Scientist: The target is a PIN domain-containing protein from Streptomyces acidiscabies: MVIDTSSFVSPLSEGIREEGREQGRKEGLVEAGVHGLLFLLDRRGVEIPDSDRDLISSCTNLAALYRWFDRAITATTMDEVFAGDTSD

The starting antibody Fv, numbered sequentially along each chain, is: VH: QVQLVQSGSEVKKPGASVTVSCKASGYPFEFFFIHWVRQAPGQGLEWIGWILFMSGRTNYGQKFEDRVSMTRETSISTAYMELRSLRSDDTAVYYCLTLIYRYNRLNDYWGQGTLVTVSS VL: DIQMTQSPSTLSASVGDRVTITCRASQTVKTSLAWYQQKPGKAPNILIYKASNLANGVPARFSGGGSGTEFTLTISGLQPDDFATYYCQQTYGLPDTFGQGTKVEIK

Computed backbone of the complex, before any changes:
Amino acid sequence: MVIDTSSFVSPLSEGIREEGREQGRKEGLVEAGVHGLLFLLDRRGVEIPDSDRDLISSCTNLAALYRWFDRAITATTMDEVFAGDTSD
Amino acid sequence: QVQLVQSGSEVKKPGASVTVSCKASGYPFEFFFIHWVRQAPGQGLEWIGWILFMSGRTNYGQKFEDRVSMTRETSISTAYMELRSLRSDDTAVYYCLTLIYRYNRLNDYWGQGTLVTVSS
Amino acid sequence: DIQMTQSPSTLSASVGDRVTITCRASQTVKTSLAWYQQKPGKAPNILIYKASNLANGVPARFSGGGSGTEFTLTISGLQPDDFATYYCQQTYGLPDTFGQGTKVEIK
Repeated sequence: MVIDTSSFVSPLSEGIREEGREQGRKEGLVEAGVHGLLFLLDRRGVEIPDSDRDLISSCTNLAALYRWFDRAITATTMDEVFAGDTSD
Repeated sequence: QVQLVQSGSEVKKPGASVTVSCKASGYPFEFFFIHWVRQAPGQGLEWIGWILFMSGRTNYGQKFEDRVSMTRETSISTAYMELRSLRSDDTAVYYCLTLIYRYNRLNDYWGQGTLVTVSS
Repeated sequence: DIQMTQSPSTLSASVGDRVTITCRASQTVKTSLAWYQQKPGKAPNILIYKASNLANGVPARFSGGGSGTEFTLTISGLQPDDFATYYCQQTYGLPDTFGQGTKVEIK
């Protein structure tokens, strides 16, 4: 019996590949969320202090990005966007 | 690549409704608006409204508020614009578009346009 | 809705000219102002956002300026490809609104 290791797929290695695909998809959504939020605020003329810009740019929490984005549609300040989510 | 593909041209009678679709692909659109803009023959651009994919939240121009409805189906990344009670001055090319900021640069993506002709 | 008024409505110019188009808002839009270019038979494309930022792929001969209620688009060294119609758009107040357009024609 000849074993072709290039075609071998174990249940464990398939689980690792699915995790990699899911992680890549989440990272794409996070990136789109960060860019989308910063663009929306800039487009609407909301002043973004550098520290707030860094906070948004480093965010990986999709739920926070969704909340901030929804508020950013009408907010006029970054305090209104964060609404206490950043808890000092 | 990011692409917006619209439904085909329509011919309608006054009083009817039209729905134009806009299928978006090539990027996660959850955090982005699909804007709808029209242009009557020989005229300028007229903003109709936007829809946000993630929530279905909409905003309409005052001129259209009573006659327009925007919806989306997230599973197929498609936005819809319905214009009701059509009249001849609704004859125009209808565009969908989105704006995506990537790598410190703004990019706009437009659908190919959908001609809606309203004639008696 | 915030009204946007452009001037002039039509502008005749030659290749190499410096042209300036103005856009006036009915109330302050701070710097939330975009400019679009449209050629006949084609969808528009964005040139400028946030009053003065060039969009991707836009040549440096385009520049935007202004804030509040008065804005300009300037084309320095007009090229044959620049004969088109230009629209401003405010993005500060909901709903977004366009100016009526400025057609730049060959002299």

All structures and binding effects here are computed from modelled interfaces, not measured.

What does heavy-chain F33->D do? The phenylalanine rests on target L40, F69 and I73.

Colleague: It brings a large predicted loss, with no reliable placement of the antibody. Aspartate probably fails because it removes the ring and puts a charge against a hydrophobic patch.

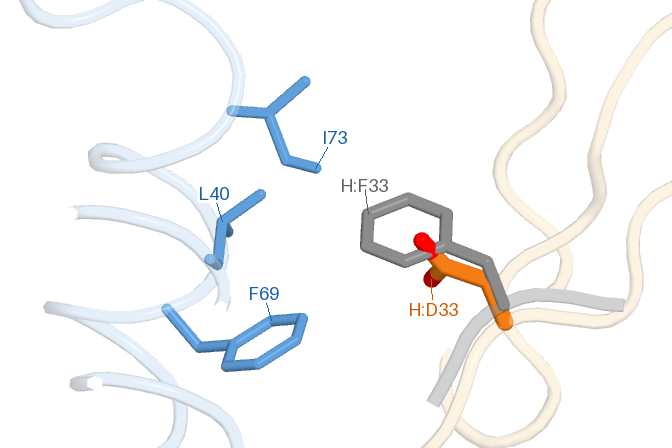
Heavy-chain F33->D laid onto the earlier pose, with the old side chain gray, the new one orange and target L40, F69 and I73 blue. Each close-up shows one of several predicted models, with close polar atoms joined by dashes; some don't hold up in repeat predictions, and the text doesn't count them.

Scientist: How about heavy-chain F31->S + R102->L? F31 nestles among target A32, G33, L62, L65, Y66 and F69, while R102 grazes target H35.

Colleague: That is a far poorer predicted binder, and its binding mode is uncertain. Serine likely leaves the ring's space between the target helices empty, though the two replacements aren't separated.

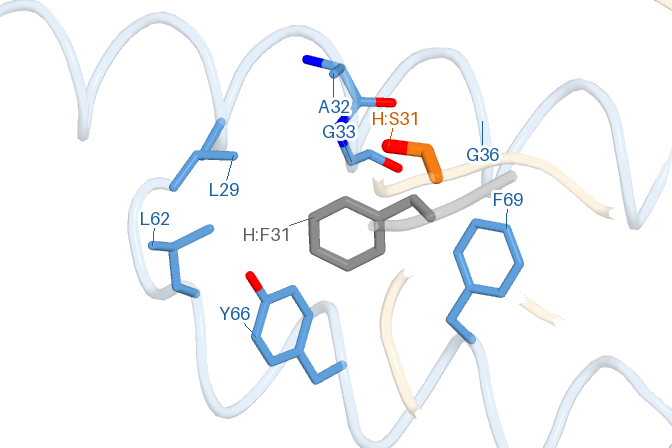
Heavy-chain F31->S, with target residues including A32, L62, Y66 and F69.

Scientist: And heavy-chain F32->Y + Y101->F + light-chain K30->G? The first two lie against target G36 and F39 respectively, and the lysine brushes target G45.

Colleague: Predicted binding is about the same, so the starting design remains the baseline. Heavy-chain Y32 only skims the target, heavy-chain F101 still meets target F39, and light-chain G30 has no steady contact. The lost hydroxyl and lysine side chain seem dispensable.

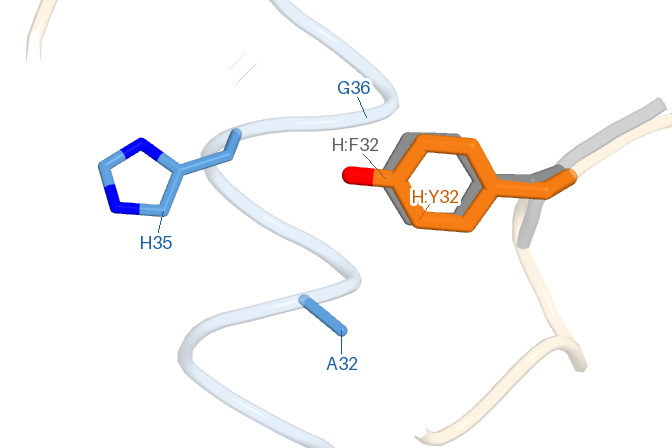
Heavy-chain F32->Y beside target A32, H35 and G36.

Scientist: What about heavy-chain F31->W + light-chain K30->E + S32->R? Besides the ring between the helices and the lysine near target G45, this changes a serine that hydrogen-bonds to the backbone of target R43 and G45.

Colleague: It is expected to hurt. Heavy-chain W31 adds a hydrogen bond to target L29's backbone. Light-chain R32 bonds to the backbone of target D42 and R43, light-chain E30 has no stable partner, and light-chain T91 loses its bond to target R43. The bulkier residues may disturb the fit.

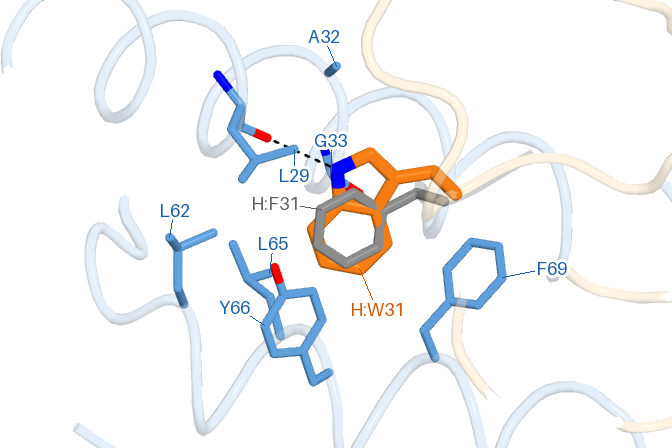
Heavy-chain F31->W, with target residues including L29, Y66 and F69.

Scientist: Take heavy-chain F32->P + F33->L + light-chain D96->N. The rings cover target G36, L40, F69 and I73, and the aspartate forms a salt bridge with target R43.

Colleague: The predicted loss is large, and no convincing complex emerges. Proline could distort the loop, leucine offers less surface, and asparagine lacks the charge. Any of these might be responsible.

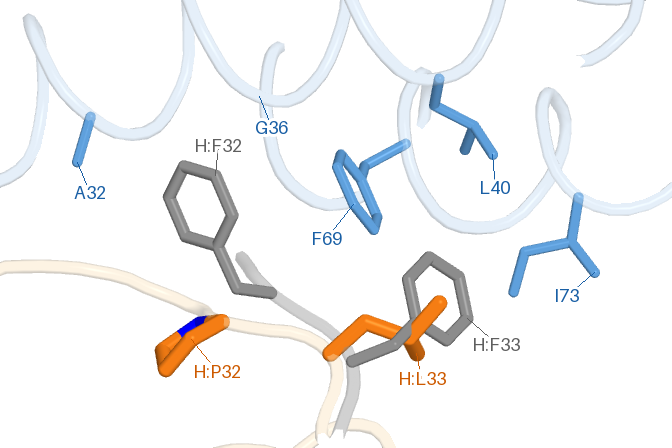
Heavy-chain F32->P + F33->L laid onto the earlier pose, with target A32, G36, L40, F69 and I73.

Scientist: What of heavy-chain M54->D + Y101->I + light-chain T91->A? The methionine touches target Y66, F69 and D70, the tyrosine target F39, and the threonine hydrogen-bonds to target R43's backbone.

Colleague: This design is a poorer predicted binder. Heavy-chain D54 keeps only target Y66, heavy-chain I101 still reaches target F39, and light-chain A91 touches target R43 without the hydrogen bond. That missing bond and an acid near target D70 are both plausible costs.

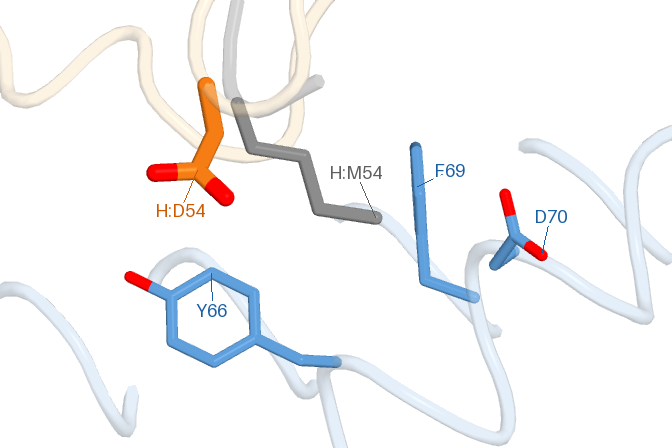
Heavy-chain M54->D near target Y66, F69 and D70.

Scientist: And heavy-chain P28->N + light-chain Y92->H + D96->Y? The proline lightly contacts target G28, L29 and A32, the tyrosine grazes target R44, and the aspartate pairs with target R43.

Colleague: It is expected to hurt badly, and the antibody can't be placed with confidence. Losing the salt bridge is a likely contributor, although the proline may also help shape its loop.

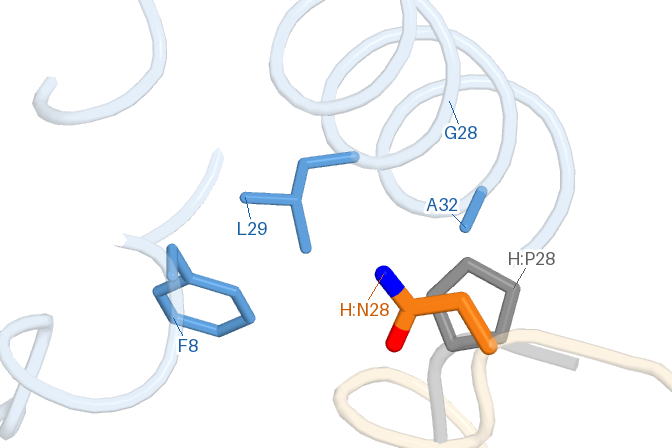
Heavy-chain P28->N with target F8, G28, L29 and A32.

Scientist: What does heavy-chain L52->M do alone? The leucine sits against target F69.

Colleague: It gives a predicted loss. Methionine reaches target D70 and I73 as well as F69, so the contacts don't explain the result. Perhaps the branched, less flexible leucine fits better.

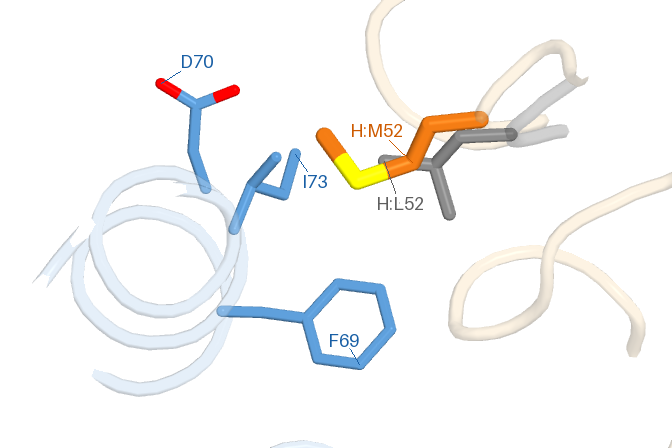
Heavy-chain L52->M beside target F69, D70 and I73.

Scientist: And heavy-chain M54->F, where methionine meets target Y66, F69 and D70?

Colleague: The prediction is essentially unchanged, and the baseline stays. The ring keeps target Y66 and F69 but not D70, and heavy-chain F32 comes off target G36. Either hydrophobic side chain seems to suit these aromatic neighbours.

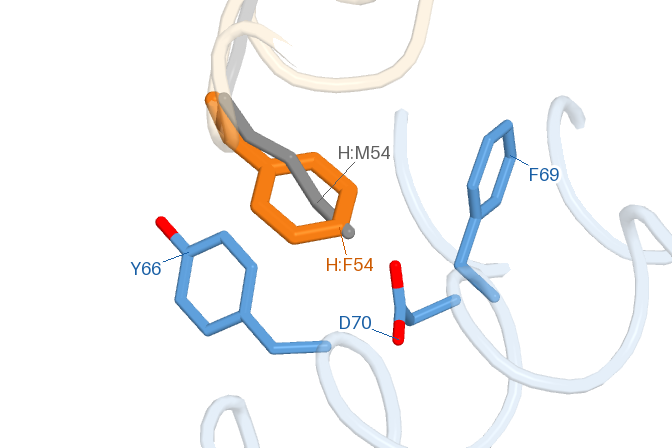
Heavy-chain M54->F beside target Y66, F69 and D70.

Scientist: What happens with light-chain D96->E, at the salt bridge to target R43?

Colleague: That is a predicted gain, and it becomes the baseline. Glutamate keeps the bridge, while heavy-chain F32 loses its packing against target G36. The longer acid may meet the arginine at a more comfortable distance or angle.

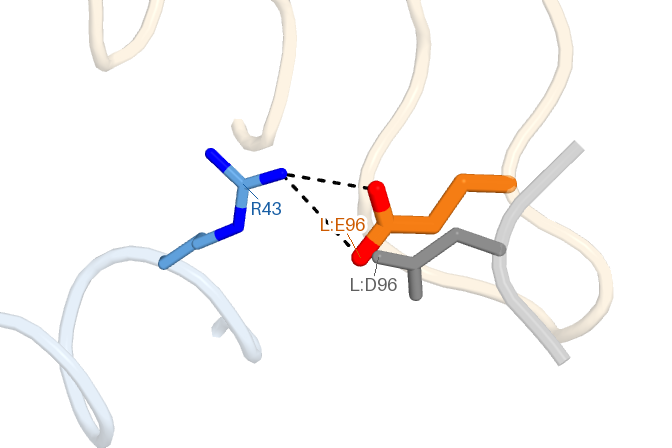
Light-chain D96->E with target R43.

Scientist: From there, what about heavy-chain E30->D + F53->M + M54->F? E30 touches target L29 and Y66, F53 has no steady contact, and M54 lies on target Y66, F69 and D70.

Colleague: The design is a better predicted binder, so all three carry forward. Heavy-chain D30 keeps its contacts and adds a hydrogen bond to target Y66. Heavy-chain M53 stays unengaged, heavy-chain F54 covers target Y66 and F69, and heavy-chain P28 loses its packing on target A32. The new bond may matter, since the position 54 replacement alone was neutral earlier, but no design isolates it.

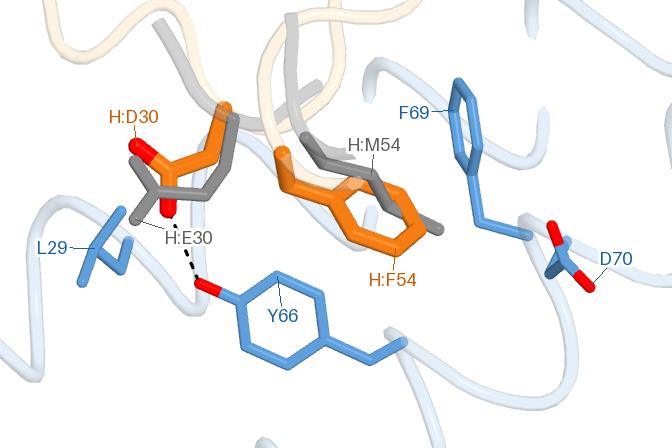
Heavy-chain E30->D + M54->F with target L29, Y66, F69 and D70.

Scientist: Consider heavy-chain F31->W + Y101->F + light-chain E96->L. The old residues respectively sit between the helices, touch target F39 and pair with target R43.

Colleague: A large predicted loss follows, with no dependable pose. Leucine can't balance the arginine's charge, and tryptophan may crowd its site. Heavy-chain F101 is a weaker suspect, being tolerated in an earlier combination.

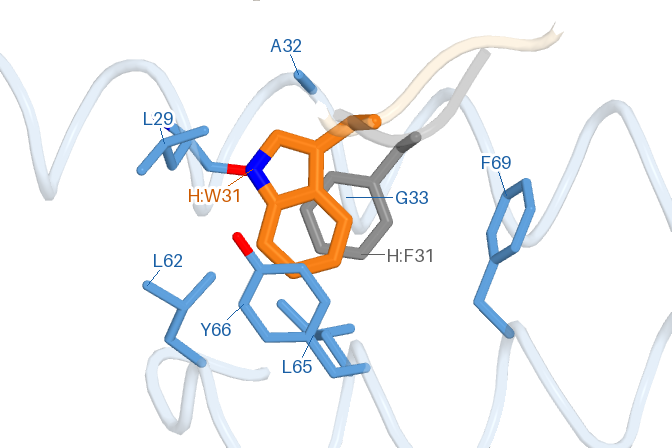
Heavy-chain F31->W laid onto the earlier pose, with target residues including L62, Y66 and F69.

Scientist: And heavy-chain Y27->W + F31->L? Both old rings touch target A32, and the phenylalanine also reaches target G33, L62, L65, Y66 and F69.

Colleague: This is a much poorer predicted binder. Neither new residue holds a steady contact. Heavy-chain D30 also leaves target L29, heavy-chain F54 leaves target F69, and heavy-chain Y103 loses a hydrogen bond to target E31. Such widespread change suggests that the loop loses its anchor and the antibody shifts.

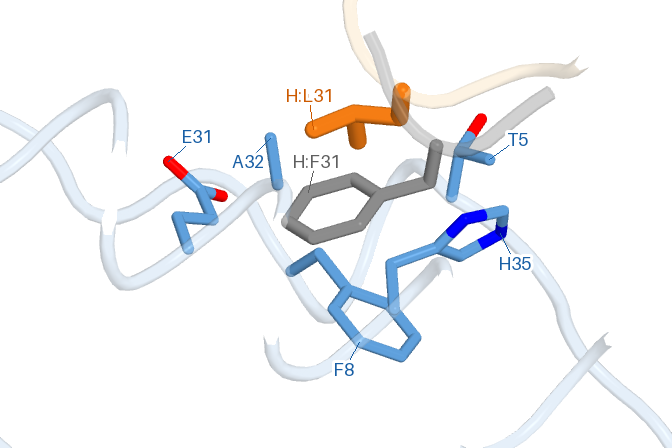
Heavy-chain F31->L, with the old binder laid onto the new pose, near target T5, F8, E31, A32 and H35.

Scientist: What about heavy-chain F32->S + light-chain P95->R? The phenylalanine now just brushes target A32, and the proline has no steady contact.

Colleague: The pair is expected to help, and it joins the baseline. Neither new residue engages the target consistently. Heavy-chain P28 regains target A32 as heavy-chain Y27 loses it, and heavy-chain F33 gives up target I73. These contacts don't explain the gain, which might come from how the loops settle.

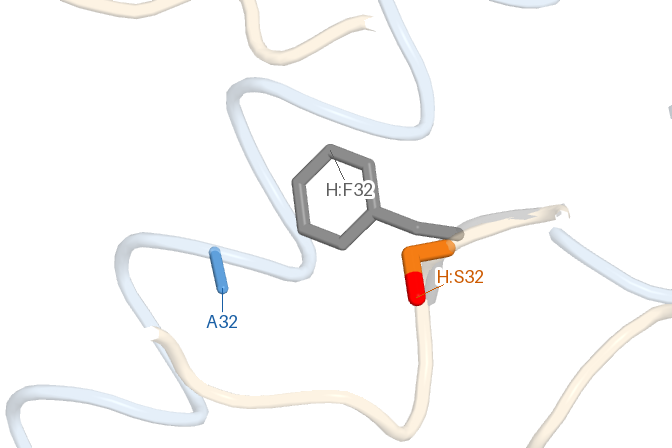
Heavy-chain F32->S near target A32.

Scientist: How does light-chain K30->L fare? The lysine only skims target G45.

Colleague: Predicted binding holds level, so the replacement isn't kept. Leucine settles against target G45, while heavy-chain Y103 loses its packing on target E31. Added contact at this edge seems to offer little.

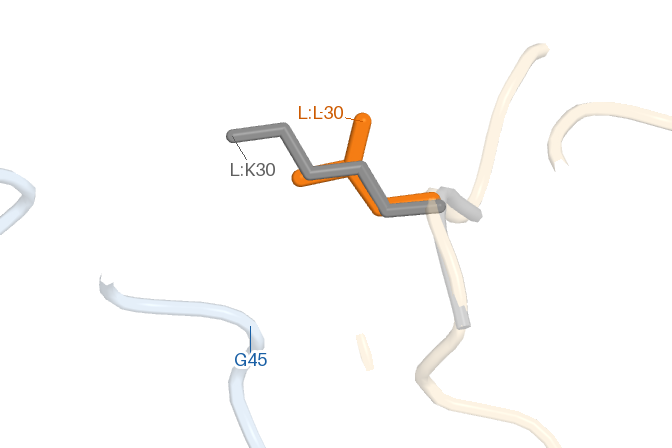
Light-chain K30->L beside target G45.

Scientist: And heavy-chain F31->W by itself? The phenylalanine still sits among target A32, G33, L62, L65, Y66 and F69.

Colleague: It is a predicted loss. Tryptophan adds packing and a backbone hydrogen bond at target L29 but loses target L62. The larger ring probably seats less well, and the extra bond doesn't appear to compensate.

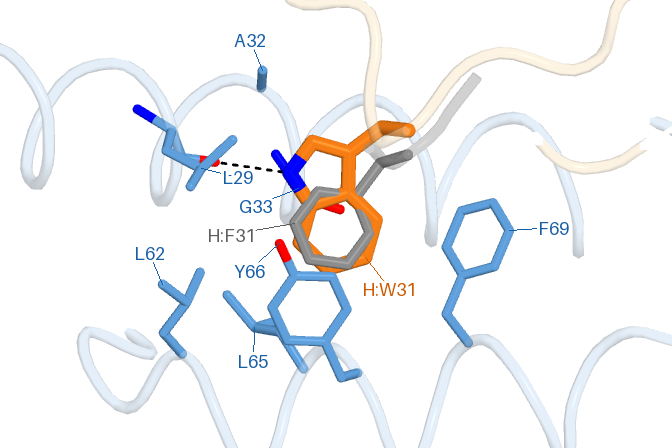
Heavy-chain F31->W, with target residues including L29, L62, Y66 and F69.

Scientist: Which design comes out best overall?

Colleague: The one carrying heavy-chain E30->D + F32->S + F53->M + M54->F and light-chain P95->R + D96->E. It has a confidently modelled interface and is a far better predicted binder than the start: VH: QVQLVQSGSEVKKPGASVTVSCKASGYPFDFSFIHWVRQAPGQGLEWIGWILMFSGRTNYGQKFEDRVSMTRETSISTAYMELRSLRSDDTAVYYCLTLIYRYNRLNDYWGQGTLVTVSS VL: DIQMTQSPSTLSASVGDRVTITCRASQTVKTSLAWYQQKPGKAPNILIYKASNLANGVPARFSGGGSGTEFTLTISGLQPDDFATYYCQQTYGLRETFGQGTKVEIK

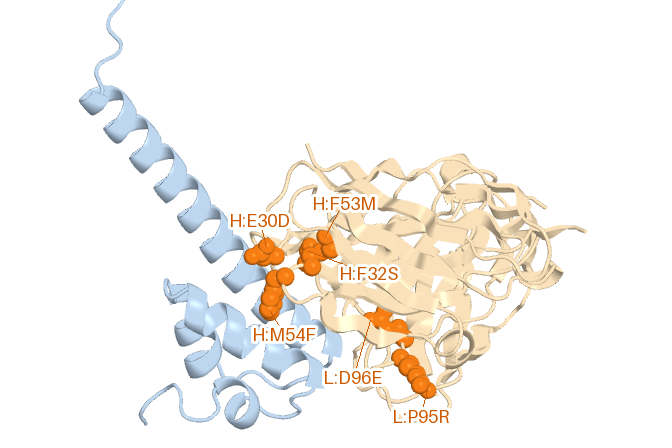
The final complex, with the target pale blue, the binder pale orange and side chains that differ from the start as orange spheres.

Scientist: So what does this target want from a binder?

Colleague: The predictions favor well-fitted hydrophobic side chains on its helices. That means phenylalanine at heavy-chain 31 and 33, leucine at heavy-chain 52, and phenylalanine or methionine at heavy-chain 54, all around target F69. Heavy-chain L99, Y101 and L106 cover target F39.

Among polar contacts, they favor an acid at light-chain 96 for target R43, preferably glutamate. The best model also has light-chain S32 and T91 bonding to that arginine's backbone, heavy-chain D30 bonding to target Y66, and salt bridges from heavy-chain R57 to target D70 and from light-chain K50 to target D42.

They argue against acids on the hydrophobic patch, resizing heavy-chain F31 and removing the charge at light-chain 96, though much of that evidence comes from combined replacements. Extra contacts alone don't ensure a predicted gain.